Substitutions in a nanobody designed against a bS18 alanine N-acetyltransferase

Target sequence: MCPEVEHITIERMGENDLEEVARLERLCFSDPWSKKSFEEELKHRFSIPLVVKCNTRVIGYVCLWHLYDQMEIANFAISPEHRGKGIGKMMMERVLLEAKKRGCSSVMLSVRESNLSALSLYAKSGFIEVERRKNYYRHPTEDAIIMMRNL

Starting nanobody sequence: DVQLVESGGGLVQPGGSLRLSCAYSGSIYSNAVMDWYRQAPGKERELVAGILRIAPNVADSTNYADSVKGRFTISRDSAKNTVYLQMNSLKPEDTAVYYCNALQRRYPDIYDYWGQGTQVTVSS

The predicted pose of the binder on its target:
């Protein structure tokens, strides 16, 4: 548990973060990205991988893709023990800042239709549903809700 | 099982026009990033133009290399599963093999699909 909010930072993900990020990914998702997928995010020129740290501990992360005038949230997670404390909102505010700084006109994402807490966060952040994709997710099979926010 | 097939290349004089087509099949989602790349002899493959549609009812996002802005137009006809590159005011430096590319998330993986290419030659 992070003892003080003022010790929370959001910074660029680096190679030294990958073990913790991969561990959290397995904890947070039933069909997790591999460590190799995160390694590739460090290399993709369109990727903006960020970590949320309390002091030196990784407590969350977001992988952004800057595609033309669009920003995609490709992965977004908060460690279970740090949820419900405003950290998701803090991360989202940083995402919107990154998108605005790059001149993006919108931000988009996909989410499991059963992920009610993420849907609530995104709705409170001004995202709206624009599409559903049948059987987009696996393990288990599930539809995705595609959400977007104009900037 | 995804295929991209380019067509519309050929020989054209400077100042001429061509329209390239990229027909796609298989499970390409409407929100895939669809790009045209080109590769001239002895050069690296370079992005020419790209188009992204987040959802059916949202306007397309497009991007162009500086060298083709104002001369080339990318467009997408989802009903025909086709992306077009309209090339006007062609120059000898536009001579290249043009490749269609699709970048698509199939969670949790990212897939990068390429067509076979179509030759465009601009010569007097």

The target is a [ribosomal protein bS18]-alanine N-acetyltransferase from an unclassified member of candidate division Zixibacteria. The site spans strands and loops, including the target's Asp31 to Trp33, His44 to Phe46, Trp65 to Glu72, Met108 and Val130 to Tyr137. Each chain is numbered sequentially, without an antibody numbering scheme.

All structures and changes in binding are computed, and none has been checked by experiment. Each mutant is made from and compared with the parent, the best design up to that point. Substitutions are always in the nanobody.

1. Isoleucine 54 in CDR2, which packs against target Gln70 and Met108, is changed to arginine. The mutant is predicted to be a stronger binder and becomes the parent. Arg54 forms a salt bridge with target Asp69 and a hydrogen bond with target Ser106, while nanobody Ser30 gains hydrogen bonds to target Glu131 and Arg133. Pairing with the acidic Asp69 probably supplies the advantage.

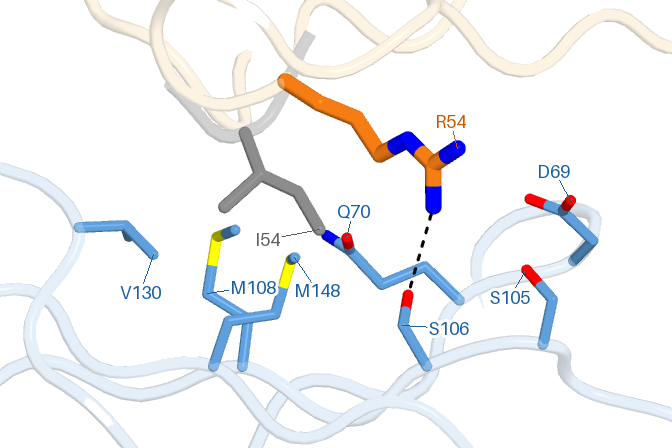
Isoleucine 54 (gray, old side chain) to arginine (orange, new side chain), with target Asp69, Gln70, Ser106 and Met108 in blue. Dashes in these pictures mark polar contacts in a single prediction; a bond that most other predictions lack is treated as absent in the text.

2. Serine 30 in CDR1, hydrogen-bonded to target Glu131 and Arg133, is changed to glycine. With glycine in place, the target is predicted to be engaged about as well as before, and the parent stays. Gly30 only grazes Arg133, but nanobody Arg53 now pairs with Glu131. The serine's bonds appear dispensable, perhaps because this pairing compensates.

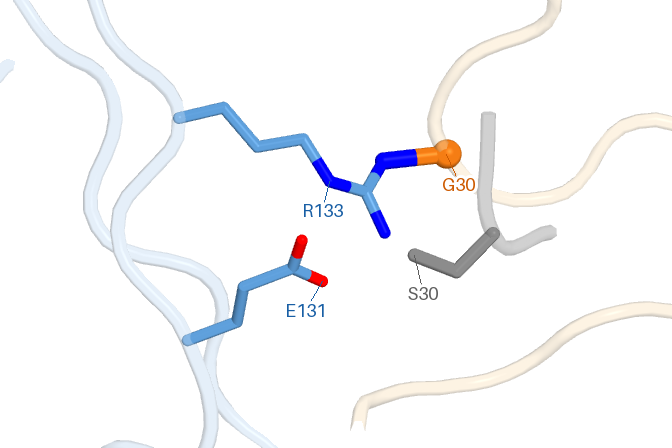
Serine 30 to glycine, with target Glu131 and Arg133.

3. Four substitutions are combined: asparagine 31 to threonine, aspartate 35 to proline, tyrosine 107 to aspartate and isoleucine 110 to leucine. The original residues contact, respectively, the target's Met108, its Tyr68, its Asp31, Trp33, Tyr136 and Tyr137, and its Trp65. This form is predicted to perform far worse than the parent and is dropped. No reliable binding geometry emerges. Proline may distort a strand, and aspartate may repel target Asp31, but neither effect is isolated.

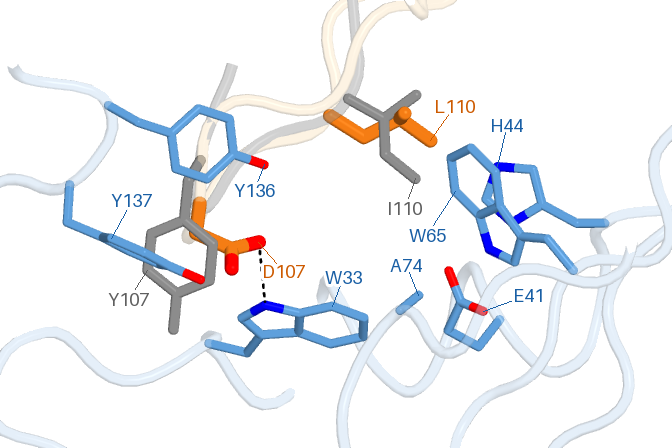
Tyrosine 107 to aspartate and isoleucine 110 to leucine, with target Trp33, Trp65, Tyr136 and Tyr137.

4. Aspartate 35 is changed to glycine, glycine 50 to serine, isoleucine 51 to leucine and leucine 52 to lysine. Asp35 hydrogen-bonds to target Tyr68, which Gly50 and Ile51 only brush, and Leu52 rests on target Leu67 and Gln70. In short, the prediction is much poorer binding, and the parent is retained. The nanobody cannot be placed with certainty. Losing a hydrogen bond and putting a charge against Leu67 could both contribute.

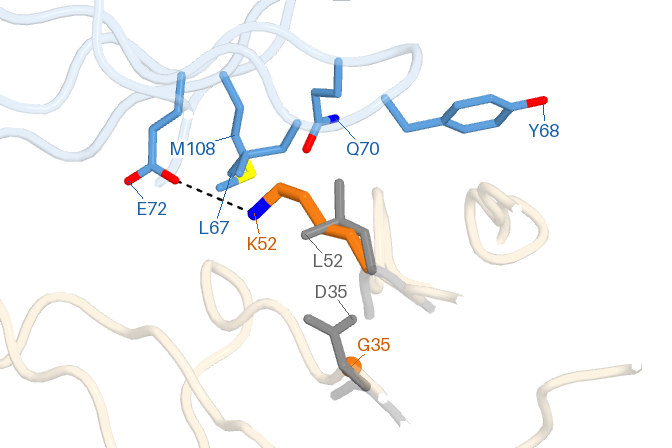
Leucine 52 to lysine and aspartate 35 to glycine, with target Leu67, Tyr68 and Gln70.

5. Proline 108 in CDR3, lying against target Asp31 and Trp33, is changed to alanine. The mutant is predicted to be about as effective a binder as the parent, which is kept. Ala108 still touches Trp33 but leaves Asp31, suggesting that the rigid proline ring is not required.

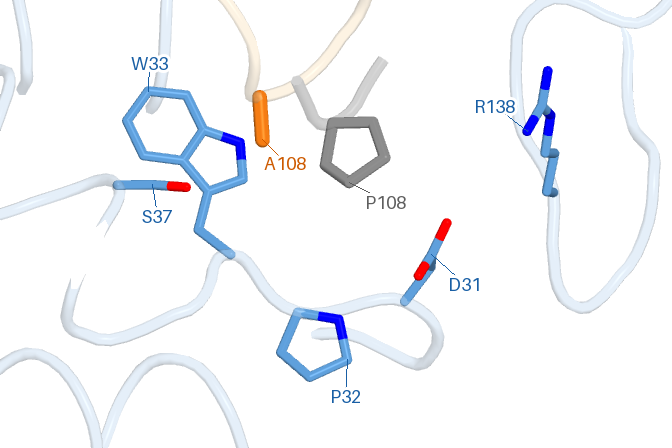
Proline 108 to alanine, with target Asp31, Pro32 and Trp33.

6. Proline 56 in CDR2, which rests on target Glu131, is changed to serine. Modelled engagement of the target is about the same, so the parent stands. Ser56 makes only marginal contact with Glu131, and the proline's packing therefore seems to contribute little.

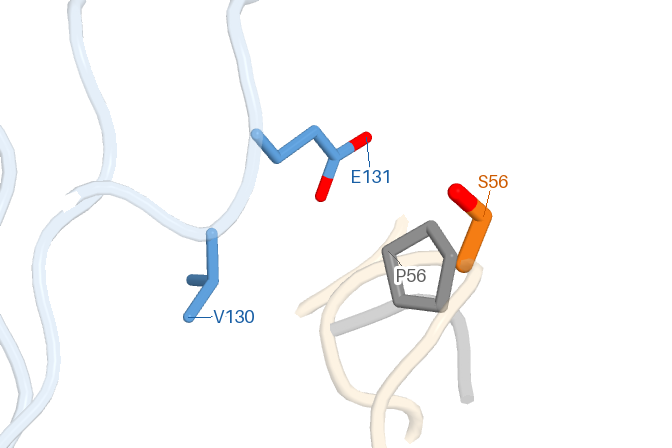
Proline 56 to serine, with target Val130 and Glu131.

7. Arginine 54, which contacts target Asp69, Gln70 and Ser106, is changed to leucine. The leucine form is expected to perform worse than the parent and is set aside. Like the original isoleucine, Leu54 packs against target Gln70 and Met108 and bonds through its backbone to target Arg133. These contacts apparently do not replace the salt bridge.

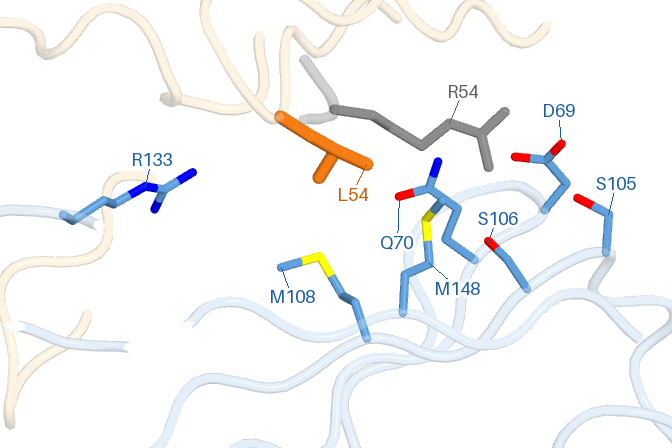
Arginine 54 to leucine, with target Asp69, Gln70, Met108 and Arg133.

8. Proline 108, in contact with target Asp31 and Trp33, is changed to lysine. In a word, predicted binding is better, and this mutant becomes the parent. Lys108 stays against Trp33, forms a salt bridge with Asp31 and hydrogen-bonds to the backbone of target Pro32. Nearby, nanobody Arg105 pairs with target Glu41. Since alanine made no difference, the gain probably comes from lysine's charge and reach rather than from removing proline.

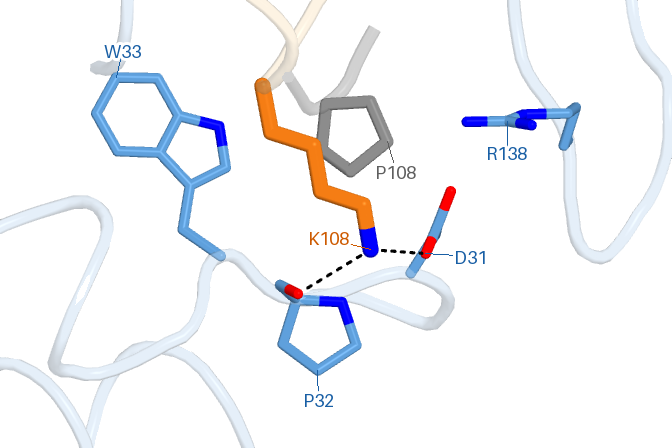
Proline 108 to lysine, with target Asp31, Pro32 and Trp33.

9. Leucine 52 in CDR2, packed against target Leu67 and Gln70, is changed to methionine. The mutant is computed to be a weaker binder and is not kept. Met52 retains both contacts and adds target Tyr68, but nanobody Arg105 switches from target Glu41 to Glu72, and nanobody Arg106 loses its bond to the backbone of target Asn135. The longer side chain may shift how the whole nanobody sits.

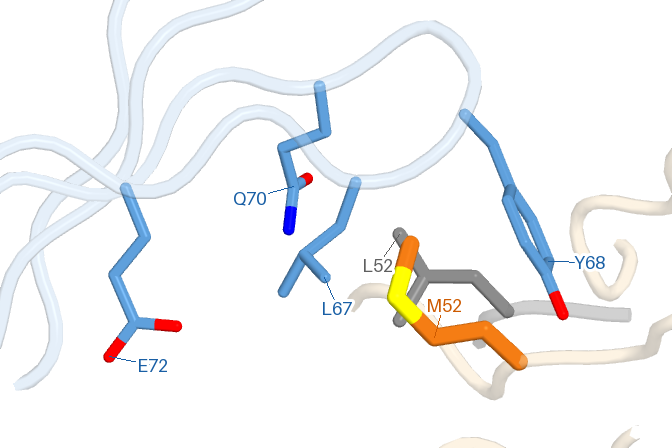
Leucine 52 to methionine, with target Leu67, Tyr68, Gln70 and Glu72.

10. Tyrosine 29 is changed to lysine, valine 33 to leucine, arginine 54 to aspartate and arginine 105 to lysine. The old residues touch, respectively, the target's Arg133, its Leu67 and Tyr68, its Asp69 and Gln70, and its Trp33, Glu41, Trp65 and Ala74. The target is predicted to be engaged far less well, and the parent is unchanged. The model finds no dependable arrangement. Repulsion between nanobody Asp54 and target Asp69 is plausible, although the other substitutions may matter too.

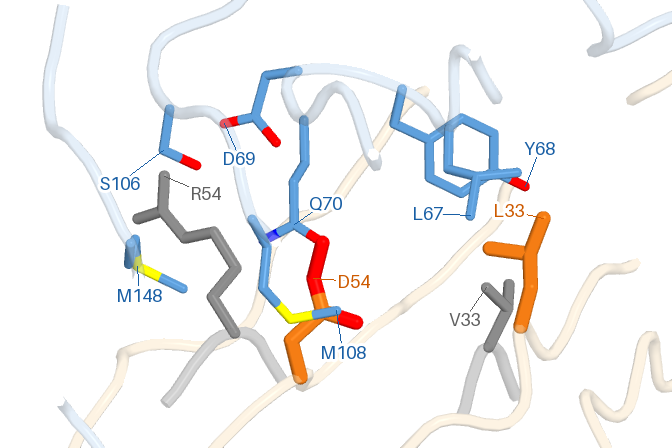
Arginine 54 to aspartate and valine 33 to leucine, with target Leu67, Tyr68, Asp69 and Gln70.

11. Tyrosine 107 in CDR3 is changed to phenylalanine. The tyrosine sits among target Asp31, Trp33, Tyr136 and Tyr137 and hydrogen-bonds to the Asp31 backbone. This form is predicted to perform on a par with the parent, which remains. Phe107 loses that bond and the Trp33 contact but keeps the rest, so the ring probably matters more than the hydroxyl.

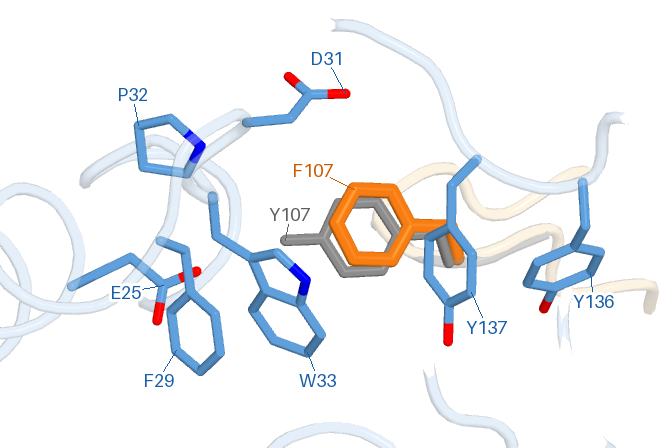
Tyrosine 107 to phenylalanine, with target Asp31, Trp33, Tyr136 and Tyr137.

12. Arginine 54, paired with target Asp69 and resting on Gln70, is changed back to isoleucine. In a word, computed binding is worse, and arginine is retained. Ile54 packs against target Gln70, Met108 and Met148. As with leucine, hydrophobic contact seems a poor exchange for the charge pair.

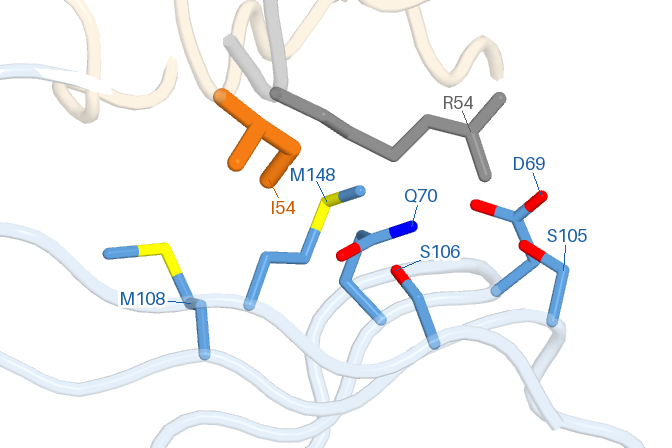
Arginine 54 to isoleucine, with target Asp69, Gln70, Met108 and Met148.

13. Arginine 106 in CDR3 is changed to phenylalanine. The arginine bonds to the backbone of target Asn135, lies on target Tyr136 and approaches the like-charged target Arg138. The mutant is predicted to be a weaker binder and is discarded. Phe106 finds no stable partner, and neighboring Arg105 loses its salt bridge to target Glu41. Any relief of repulsion is apparently outweighed, perhaps because a hydrophobic ring disturbs the loop.

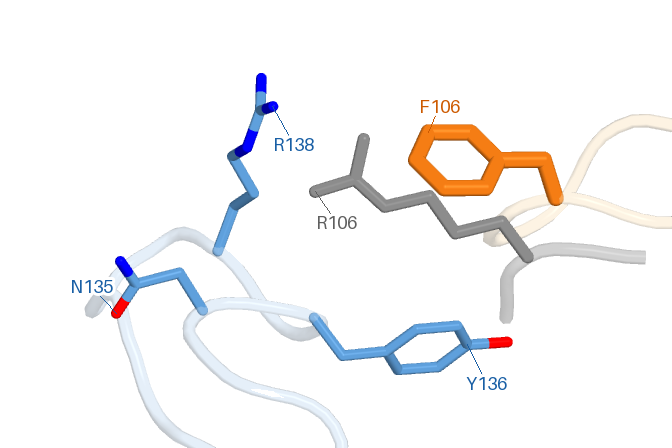
Arginine 106 to phenylalanine, with target Asn135, Tyr136 and Arg138.

14. Isoleucine 110 in CDR3, which packs against target Trp65, is changed to methionine. With methionine in place, predicted engagement is far worse, so the parent is kept. Met110 touches both Trp65 and target Phe46, but nanobody Leu103 leaves Trp65 and nanobody Arg106 leaves target Asn135 and Tyr136. The branched isoleucine may brace CDR3, though the contacts do not fully explain so large a drop.

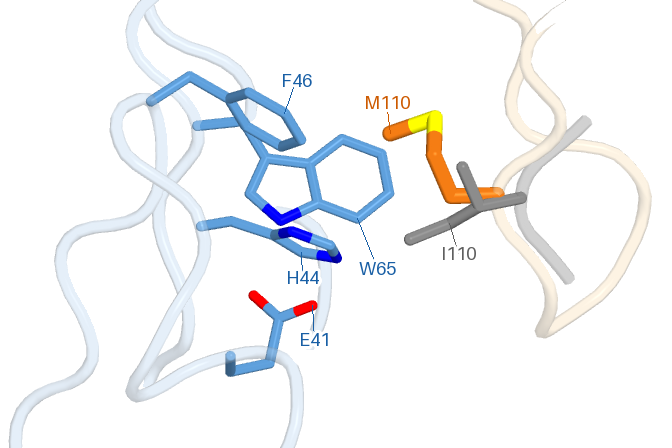
Isoleucine 110 to methionine, with target Phe46 and Trp65.

15. Valine 33 is changed to isoleucine, alanine 55 to serine, arginine 106 to lysine and aspartate 112 to glutamate. Val33 touches target Leu67 and Tyr68, Ala55 target Val130, and Arg106 target Asn135 and Tyr136, while Asp112 has no consistent partner. This form is predicted to perform better and becomes the parent, with all four substitutions. Ile33 also reaches target Phe46, Ser55 hydrogen-bonds to target Glu131, and Glu112 forms a salt bridge with target Arg45. Lys106 only skims Tyr136. Slightly longer side chains may close gaps, but no single substitution can be credited.

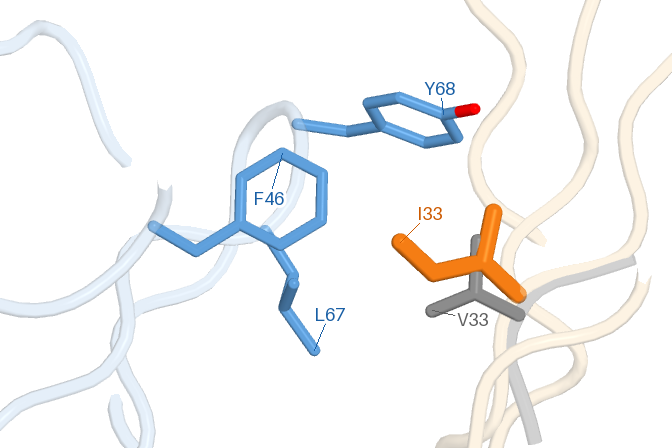
Valine 33 to isoleucine, with target Phe46, Leu67 and Tyr68.

16. Asparagine 31 is changed to arginine, lysine 108 to asparagine, isoleucine 110 to lysine and glutamate 112 to glutamine. The old residues contact, respectively, the target's Gln70 and Met108, its Asp31, Pro32 and Trp33, its His44 and Trp65, and its Arg45. In short, modelled binding is far worse, and the parent stays. Lys110 pairs with target Glu40 and Glu41 but leaves Trp65, the salt bridges to Asp31 and Arg45 disappear, and nanobody Arg31 makes only glancing contacts. The new charge pairs seemingly cannot offset the combined losses.

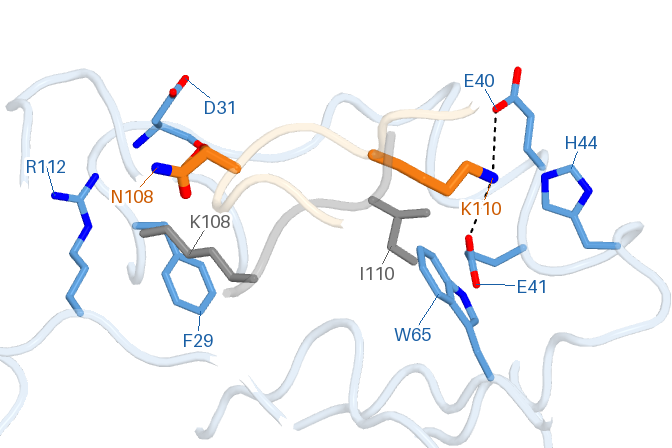
Lysine 108 to asparagine and isoleucine 110 to lysine, with target Asp31, Glu40, Glu41 and Trp65, and the old nanobody overlaid on the new pose.

17. Arginine 54, salt-bridged to target Asp69, is changed to histidine. The mutant is predicted to be a much weaker binder and is not carried forward. His54 hydrogen-bonds to target Gln70 and packs against target Met108, while nanobody Tyr29 loses target Arg133 and Tyr136. Histidine is shorter and mostly uncharged at neutral pH, so, like leucine and isoleucine, it probably cannot satisfy Asp69.

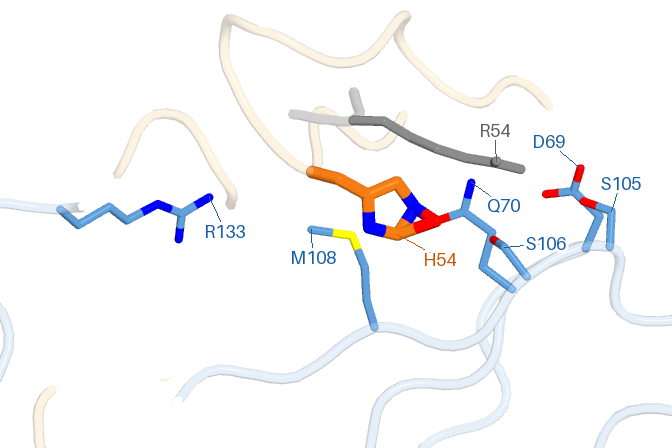
Arginine 54 to histidine, with target Asp69, Gln70, Met108 and Arg133.

18. Tyrosine 29 is changed to arginine, serine 30 to phenylalanine, leucine 103 to isoleucine and tyrosine 107 to threonine. Tyr29 and Ser30 contact target Glu131, Arg133 and Tyr136 between them, Leu103 rests on target Phe46 and Trp65, and Tyr107 lies among target Asp31, Trp33, Tyr136 and Tyr137. Predicted engagement is far worse, and the parent is retained. Ile103 preserves its packing and Phe30 touches Arg133, but Arg29 and Thr107 scarcely reach the target. Losing two aromatic rings is a likely, though not isolated, cause.

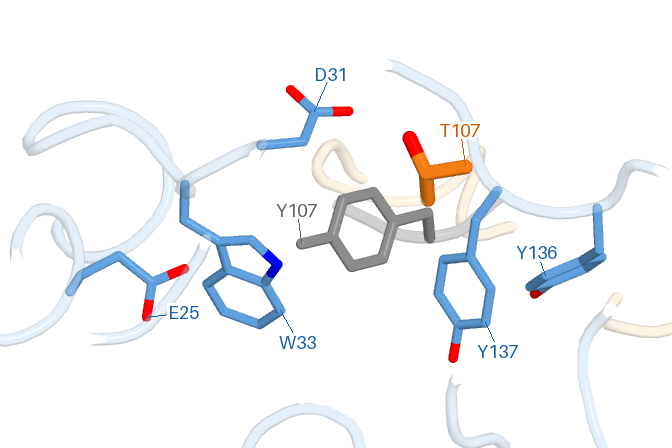
Tyrosine 107 to threonine, with target Asp31, Trp33, Tyr136 and Tyr137.

The best design is mutant 15, which carries Ile33, Arg54, Ser55, Lys106, Lys108 and Glu112. It is predicted to bind far better than the starting nanobody, and its interface is modelled with confidence.

Final nanobody sequence: DVQLVESGGGLVQPGGSLRLSCAYSGSIYSNAIMDWYRQAPGKERELVAGILRRSPNVADSTNYADSVKGRFTISRDSAKNTVYLQMNSLKPEDTAVYYCNALQRKYKDIYEYWGQGTQVTVSS

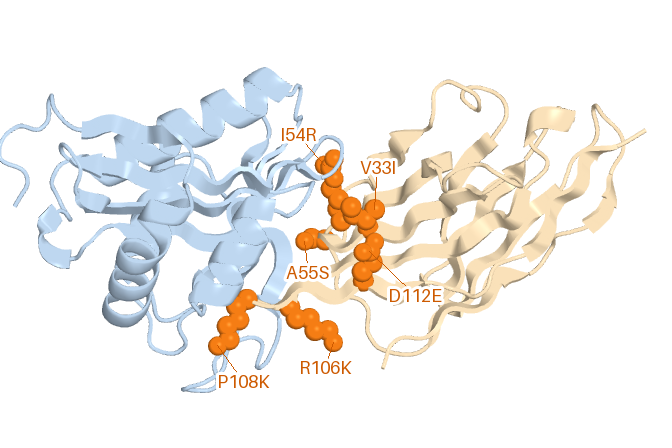
The final complex, with the target in pale blue, the nanobody in pale orange and side chains that differ from the start as orange spheres.

For this target, the predictions favor long, positively charged side chains facing two acidic loop residues: nanobody Arg54 against target Asp69, and nanobody Lys108 against target Asp31. Nanobody Arg105 and Glu112 add charge pairs with target Glu41 and Arg45, although neither is tested alone. The hydrophobic surface formed by target Phe46, Trp65, Leu67 and Tyr68 is covered by branched aliphatic residues at nanobody positions 33, 52, 103 and 110, with nanobody Asp35 bonding to Tyr68. Nanobody position 107 accepts either tyrosine or phenylalanine against target Tyr136 and Tyr137, and positions 30 and 56 tolerate glycine and serine, respectively.

The predictions disfavor leucine, isoleucine or histidine at nanobody position 54, methionine at 52 or 110, and phenylalanine at 106. Combinations that remove Asp35 or the ring at 107 also fare poorly. An added local contact is not enough by itself, since both methionine mutants gain one while contacts are lost elsewhere.